# Varying a minibinder against a bacterial pyrophosphokinase

A phenylalanine sits beside a cysteine on one helix of the target, 2-amino-4-hydroxy-6-hydroxymethyldihydropteridine pyrophosphokinase from a Bacteroidales bacterium, with acidic side chains nearby. A 91-residue minibinder was modelled against this site. All structures and outcomes were computed, and none was measured in a laboratory.

Target sequence: MHKVLLGIGTNTDVCFNMEQAIDYLLSYFPSIKFTSTIKTEAYGENYTAPFLNSLAYFETYKSKDEVELKLKAIEKKMGRKTSHKTEGKIIIDIDLIKWDNEVLKPNDFKRDYMHELMLEVQKFVDDL

Starting binder: MSKKEKVKELAEIYAAADRDSRLPVYREIMKVFESMSSKERVEILLEMRELAIKLKRNNEGLSRFLRFLILFLSREERKELAKALEEYEKQ

Computed backbone of the complex, before any changes:
Amino acid sequence: MHKVLLGIGTNTDVCFNMEQAIDYLLSYFPSIKFTSTIKTEAYGENYTAPFLNSLAYFETYKSKDEVELKLKAIEKKMGRKTSHKTEGKIIIDIDLIKWDNEVLKPNDFKRDYMHELMLEVQKFVDDL
Amino acid sequence: MSKKEKVKELAEIYAAADRDSRLPVYREIMKVFESMSSKERVEILLEMRELAIKLKRNNEGLSRFLRFLILFLSREERKELAKALEEYEKQ
């Protein structure tokens, strides 16, 4: 059984899009647990609006490829388009950050808000 | 209709709407909320919290929306909300 850590972010219609992402993820991964959602300032040269960010944790027998395909399908259903990126808009990003012990997005782990949210994730792992 | 009455009406519509219908309602709520003073924002969040409680479990989306909306408050506004909640509970 694989341990999966997701990063979820949005800077567009943020309360709506975060709620939608949570609903889709619950329907596809019933054991999924979410951290608190926090507001973070815009990061990077192209983004002009603040973000809502959350982490999610679940365990699965699915392969990494199957999980990634599902995450991309959710993003597509939520209306993510390449043109939004050039406009500084993130409808939704659902990133696979860690798979078992493999860190897939090491730069995401270095961001200040990750420390606080990872404390919550550790509680999920300890309680499982 | 006052801004507070407008937001409360829109919150009820949001709670009753299906997922595909919520985005325009959400945007209107945010437009009105962003036009409110700090005092008005704190007051409406107290009233919407009570509304979410009365609408019960079927409105998890509204409850999540309200929790996320608090993140838009300044630190001072959040302190005033906490103070107002304490005063409200004493009544």

The binder faced the target mainly through helices 2 and 4. Each variant carried replacements in the binder and was compared with its parent, the best design up to that point.

## Arg64Tyr

Arg64, on helix 4, formed salt bridges with target Glu19 and Asp23 and lay against Ile22. Tyrosine left the modelled interaction about as strong as before. It kept only the Ile22 contact, suggesting that the salt bridges were dispensable in this parent, which was retained.

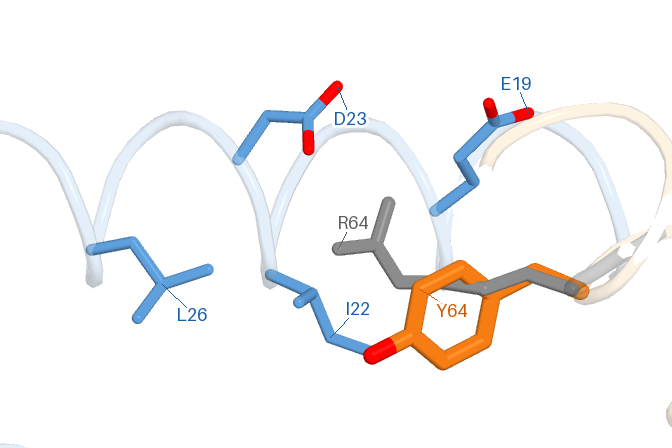
Arg64Tyr near target Glu19, Ile22, Asp23 and Leu26, with the old side chain gray, the new one orange and target residues blue. These views use one predicted model apiece and draw its polar contacts as dashes; only those that persist from model to model count as bonds in the text.

## Leu69Met and Ala82Ile

Leu69 grazed target Cys15, while Ala82, on helix 5, had no lasting target contact. Predicted strength hardly moved, and the parent stayed. Both new side chains remained just as peripheral.

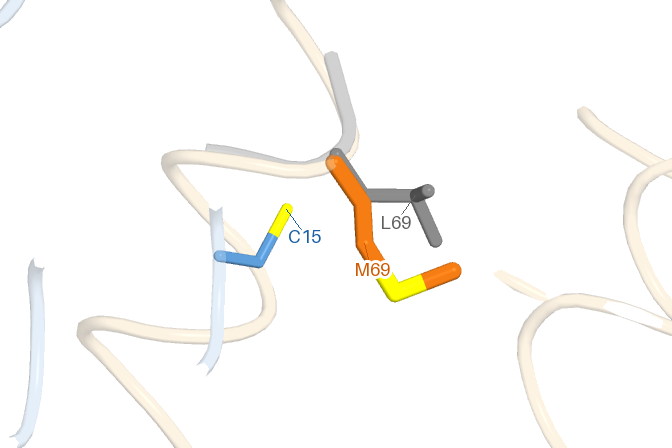
Leu69Met beside target Cys15.

## Tyr14Met, Tyr26Ile, Arg64Tyr and Leu71Ile

Tyr14, on helix 1, brushed target Phe16 and Glu19. Tyr26, on helix 2, covered target Asp13, Cys15 and Phe16 and hydrogen-bonded to the backbone there. Arg64 held its salt bridges, and Leu71 rested on target Thr37 and Ile38.

The modelled interaction became far weaker, and the variant was discarded. No reliable pose emerged. Since Arg64Tyr alone had been tolerated, the other replacements probably contributed.

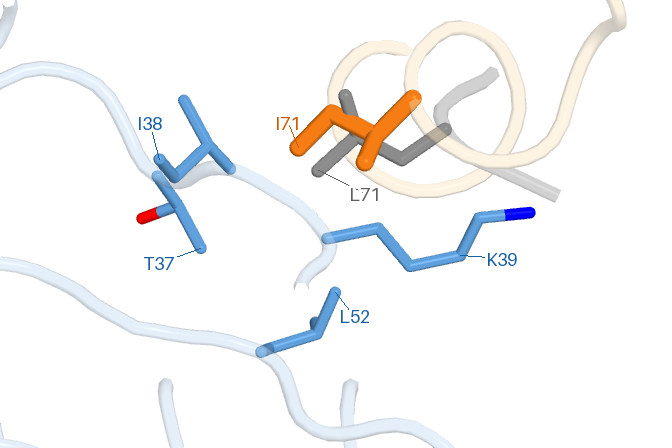
Leu71Ile near target Thr37, Ile38, Lys39 and Leu52.

## Arg22Glu, Arg27Glu, Phe68Ala and Phe72Thr

Arg22 lay on target Phe16, and Arg27 paired with Asp13. On helix 4, Phe68 touched target Cys15, Met18, Glu19, Thr37 and Leu52, while Phe72 met Val14.

This set greatly weakened the modelled interaction and was dropped. The binder could not be placed with confidence. Adding negative charge near an acidic surface and removing two nonpolar rings could both have contributed.

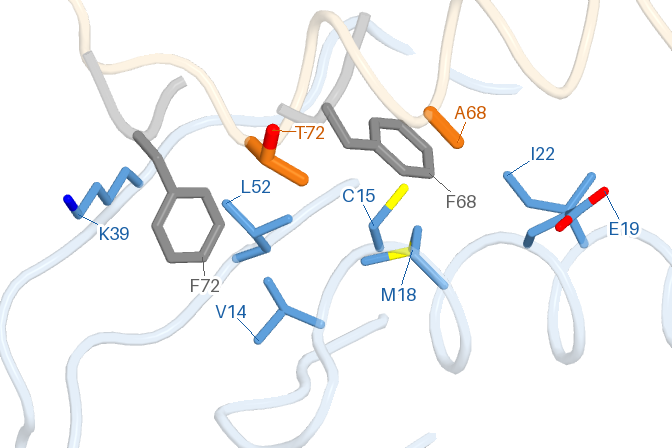
Phe68Ala and Phe72Thr facing target Val14, Cys15, Met18, Glu19 and Leu52.

## Phe68Leu

Phe68 spanned the patch between target Cys15 and Thr37. With leucine there, the modelled interaction grew stronger, and this variant became the parent.

Leu68 kept the ring's partners except target Leu52. Binder Arg19 gained contact with target Tyr24, while binder Leu71 left Ile38. A smaller hydrophobic side chain may have let the helices settle more comfortably.

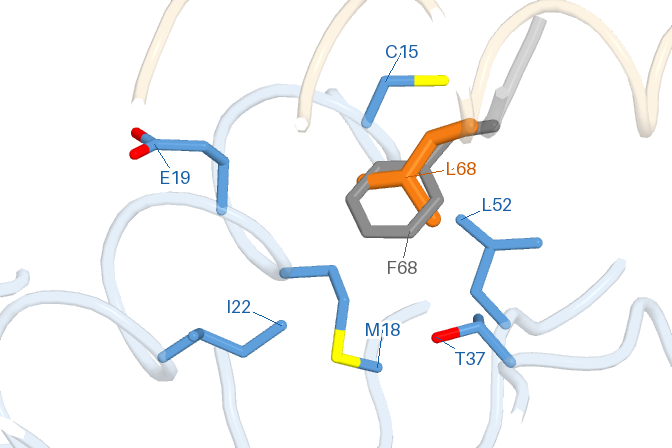
Phe68Leu among target Cys15, Met18, Glu19, Ile22, Thr37 and Leu52.

## Phe65Arg

Phe65, on helix 4, leaned on target Cys15. Arginine made the modelled interaction much weaker and was not kept.

Although Arg65 formed a salt bridge with target Glu19, binder Arg19, Arg22 and Arg64 each lost a contact. The new charge pair apparently could not compensate for the ring's nonpolar packing.

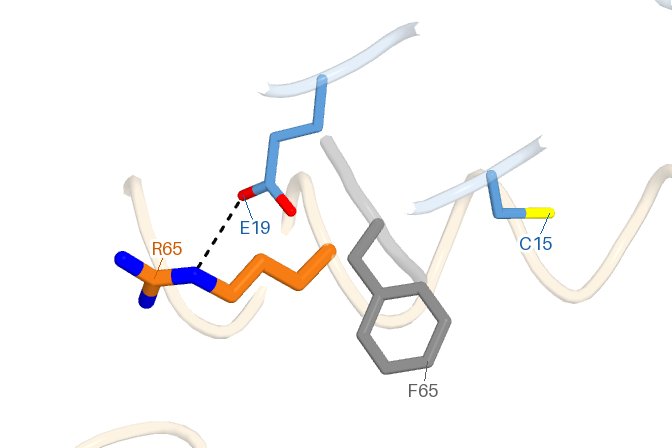
Phe65Arg near target Cys15 and Glu19.

## Leu23Glu and Leu69Ile

Leu23, on helix 2, touched target Asp13 and Phe16, and Leu69 only skimmed Cys15. The modelled interaction was essentially unchanged, so the parent remained.

Glu23 still touched target Phe16 but brought its charge close to Asp13, and Ile69 had no stable partner. In a shifted pose, binder Arg22 reached target Gln20 and Asp23, perhaps offsetting the repulsion.

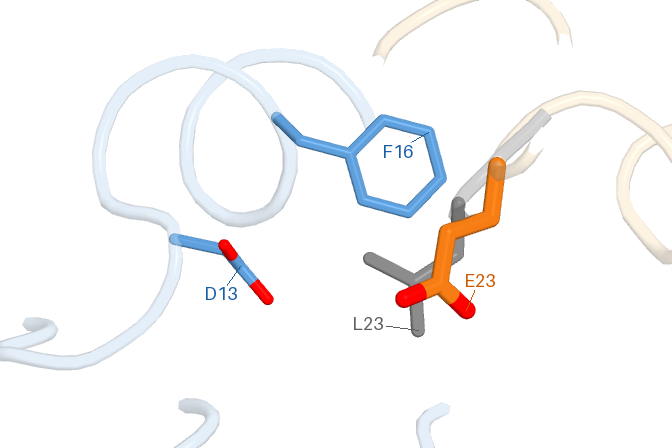
Leu23Glu beside target Asp13 and Phe16.

## Arg22Leu and Tyr26Trp

Arg22 and Tyr26 both lay against target Phe16, with the tyrosine also covering Asp13 and Cys15. The pair weakened the modelled interaction and was set aside. Both new side chains kept the same partners, so the contacts did not explain the decline.

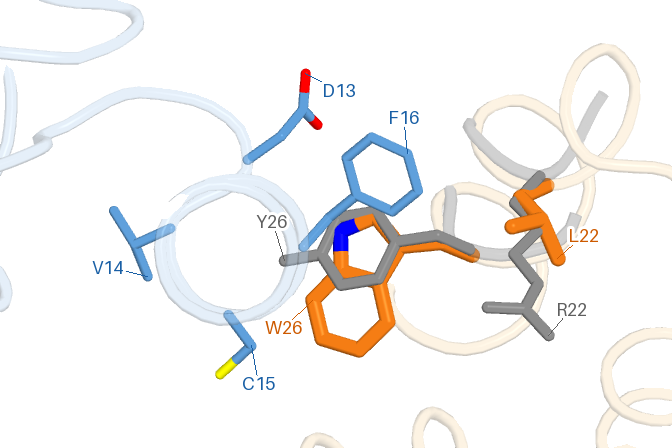
Tyr26Trp and Arg22Leu near target Asp13, Val14, Cys15 and Phe16.

## Ser21Glu, Arg27Lys, Leu69Phe and Phe72Tyr

Ser21 had no regular target partner, Arg27 paired with target Asp13, and Leu69 grazed Cys15. Phe72 touched target Val14, Cys15 and Lys39. A stronger modelled interaction resulted, and all four replacements passed into the new parent.

Glu21 and Phe69 made no lasting target contacts, Lys27 only brushed target Asp13, and Tyr72 kept just Cys15. The pose shifted, letting binder Tyr14 and Arg22 hydrogen-bond to target Glu19 and Gln20, respectively. That repositioning may explain the gain, though no single replacement could be credited.

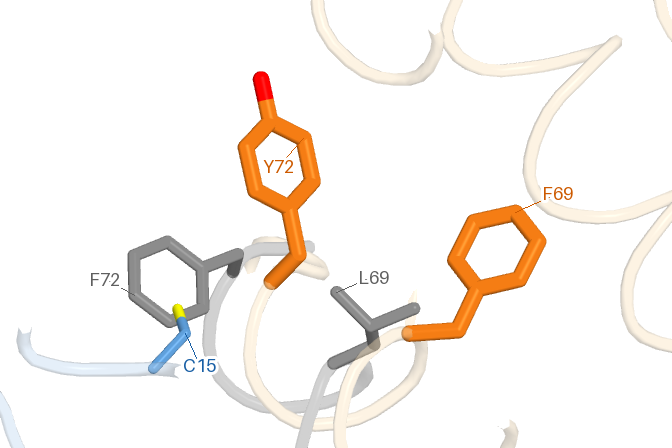
Phe72Tyr and Leu69Phe near target Cys15, with the old binder superimposed on the new pose.

## Gly61Ile and Leu81Phe

Neither Gly61, on helix 4, nor Leu81, on helix 5, consistently touched the target. The modelled interaction nevertheless weakened sharply, and the parent was kept.

The new residues also stayed clear of the target, leaving the loss unexplained by contacts. Their added bulk may have disturbed the binder's own packing.

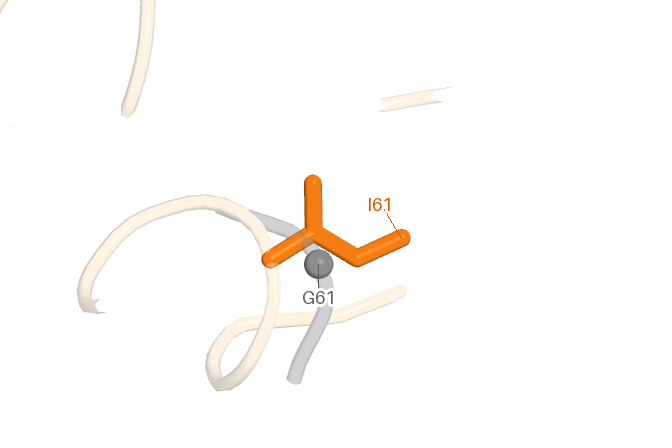
Gly61Ile, with no target residue close enough to draw.

## Pro24Met and Tyr72Leu

Pro24, within helix 2, had no steady target partner, and Tyr72 rested on target Cys15. Together the replacements strengthened the modelled interaction, giving a new parent.

Met24 stayed off the target and Leu72 retained Cys15, so new contacts did not account for the gain. Removing proline may have steadied the helix, or leucine may have fitted better than the ring.

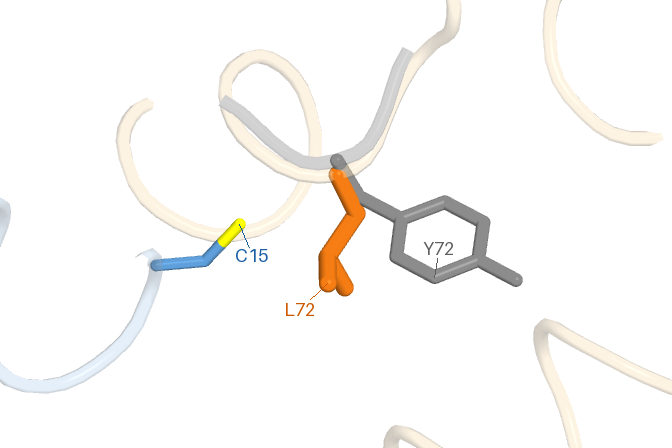
Tyr72Leu beside target Cys15.

## Arg19Gln and Arg64Lys

Arg19 lay on target Tyr24, while Arg64 touched Glu19 and formed a salt bridge with Asp23. The modelled interaction came out weaker, and neither replacement was retained.

Gln19 hydrogen-bonded to target Tyr24 and the Lys77 backbone. Lys64 preserved the salt bridge but lost target Glu19. Reduced packing or the loss of positive charge at 19 might have outweighed the new bonds.

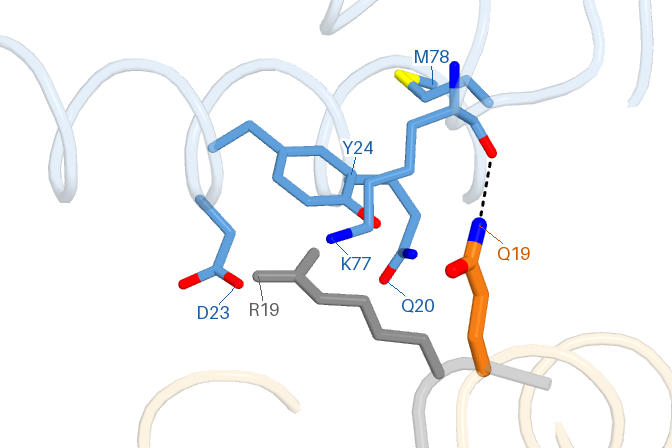
Arg19Gln near target Gln20, Asp23, Tyr24, Lys77 and Met78.

## Tyr26Ala

Tyr26 now covered target Asp13 and Phe16. Trimming it to alanine weakened the modelled interaction, so the tyrosine stayed.

Ala26 reached only target Phe16. Binder Leu68 also lost target Glu19, and binder Arg75 lost its salt bridge with Glu116, suggesting that the ring helped seat the wider interface.

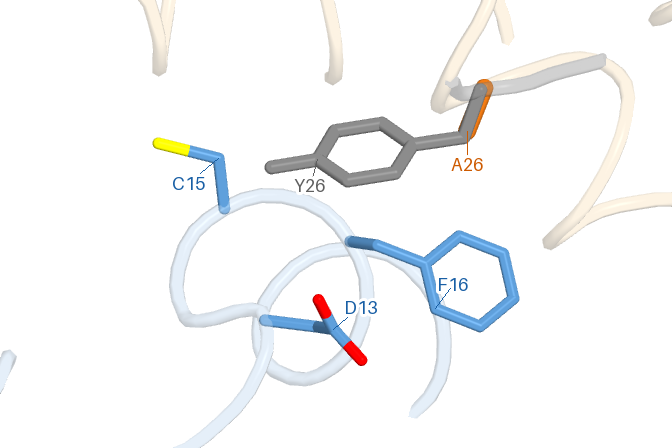
Tyr26Ala near target Asp13, Cys15 and Phe16.

## Phe65Arg in the current parent

By this stage Phe65 had no persistent target contact. Arginine again left the modelled interaction far weaker and was rejected.

Arg65 made no steady target contact either. A loss in both settings suggested that the phenylalanine supported the binder's own structure, a role poorly suited to a charged side chain.

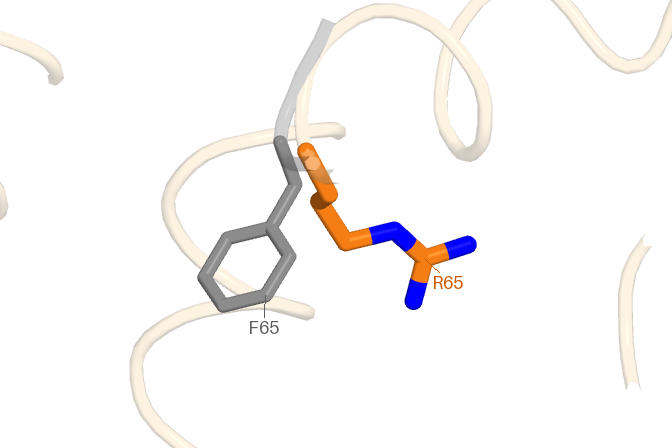
Phe65Arg, with no target residue within drawing range.

## Tyr14Arg, Arg64Met, Arg75Leu and Arg78Glu

Tyr14 hydrogen-bonded to target Glu19, and Arg64 paired with Asp23. On helix 5, Arg75 paired with target Glu116 and Arg78 brushed Thr37. The modelled interaction lost much of its strength, and the parent stood.

Arg14 formed a salt bridge with target Glu19, and Met64 touched Glu19 and Ile22, but Leu75 and Glu78 found no stable partners. The pose shifted, and binder Arg67 lost its own bridge to Glu19. Poorer overall charge matching was a plausible cause.

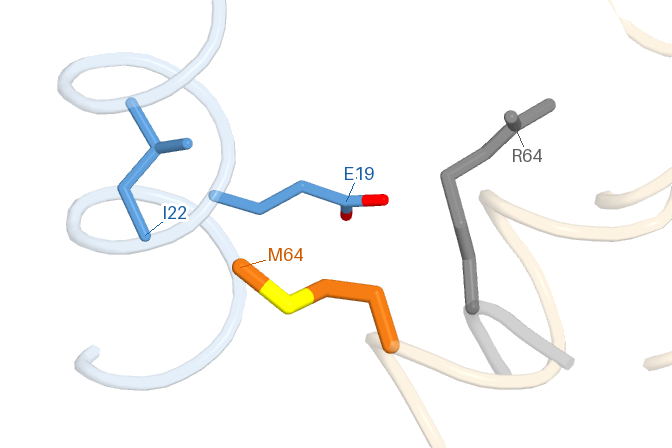
Arg64Met near target Glu19 and Ile22, with the old binder superimposed on the new pose.

## Met36Ala and Leu81Phe

Met36, in a loop, and Leu81 both lacked steady target contacts. Predicted strength held about level, and the parent was unchanged.

Neither new residue engaged the target, although the pose shifted and neighbouring contacts were exchanged. Tolerance of Leu81Phe here pointed to Gly61Ile as the likelier cause of the earlier loss, though that replacement was never tried alone.

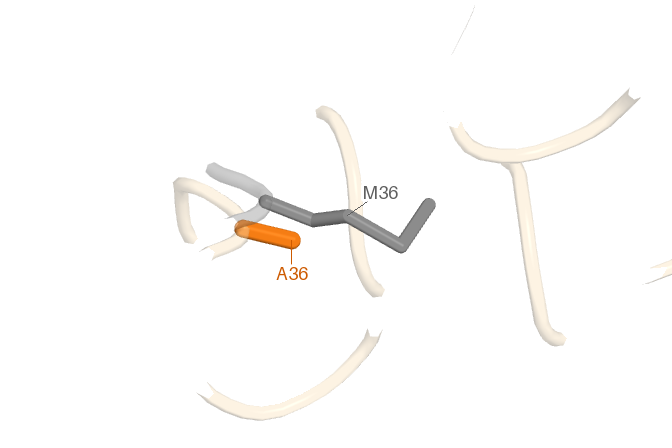
Met36Ala, with the old binder superimposed on the new pose and no target residue near enough to draw.

## The final design

The best design was the Pro24Met and Tyr72Leu variant, which also carried Ser21Glu, Arg27Lys, Phe68Leu and Leu69Phe. Its interface was confidently predicted, and its modelled interaction was far stronger than the starting binder's.

Final binder: MSKKEKVKELAEIYAAADRDERLMVYKEIMKVFESMSSKERVEILLEMRELAIKLKRNNEGLSRFLRLFILLLSREERKELAKALEEYEKQ

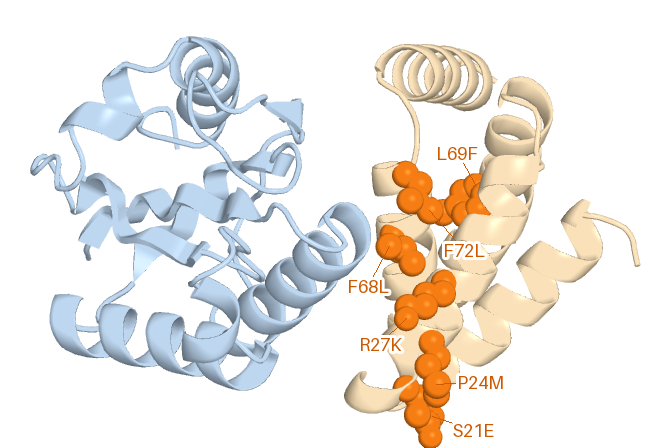
The final complex, with the target pale blue, the binder pale orange and side chains that differ from the start as orange spheres.

## What the target wants from a binder

The predictions favored a compact nonpolar centre, with binder Leu68, Leu71 and Leu72 around target Cys15, and Leu71 extending to Met18 and Thr37. Leucine outperformed phenylalanine at 68. Binder Arg22, Leu23 and Tyr26 covered target Phe16, and tyrosine served better than alanine at 26.

Around this centre, the favored design placed binder Arg64, Arg67 and Arg75 against target Asp23, Glu19 and Glu116, respectively. Binder Tyr14 and Arg22 supplied hydrogen bonds, and Arg19 lay on target Tyr24. Individual salt bridges could be spared, but variants that removed several arginines fared poorly.

The predictions argued against arginine in place of binder Phe65 and, less certainly, against bulk at Gly61, although neither position consistently touched the target in the final design.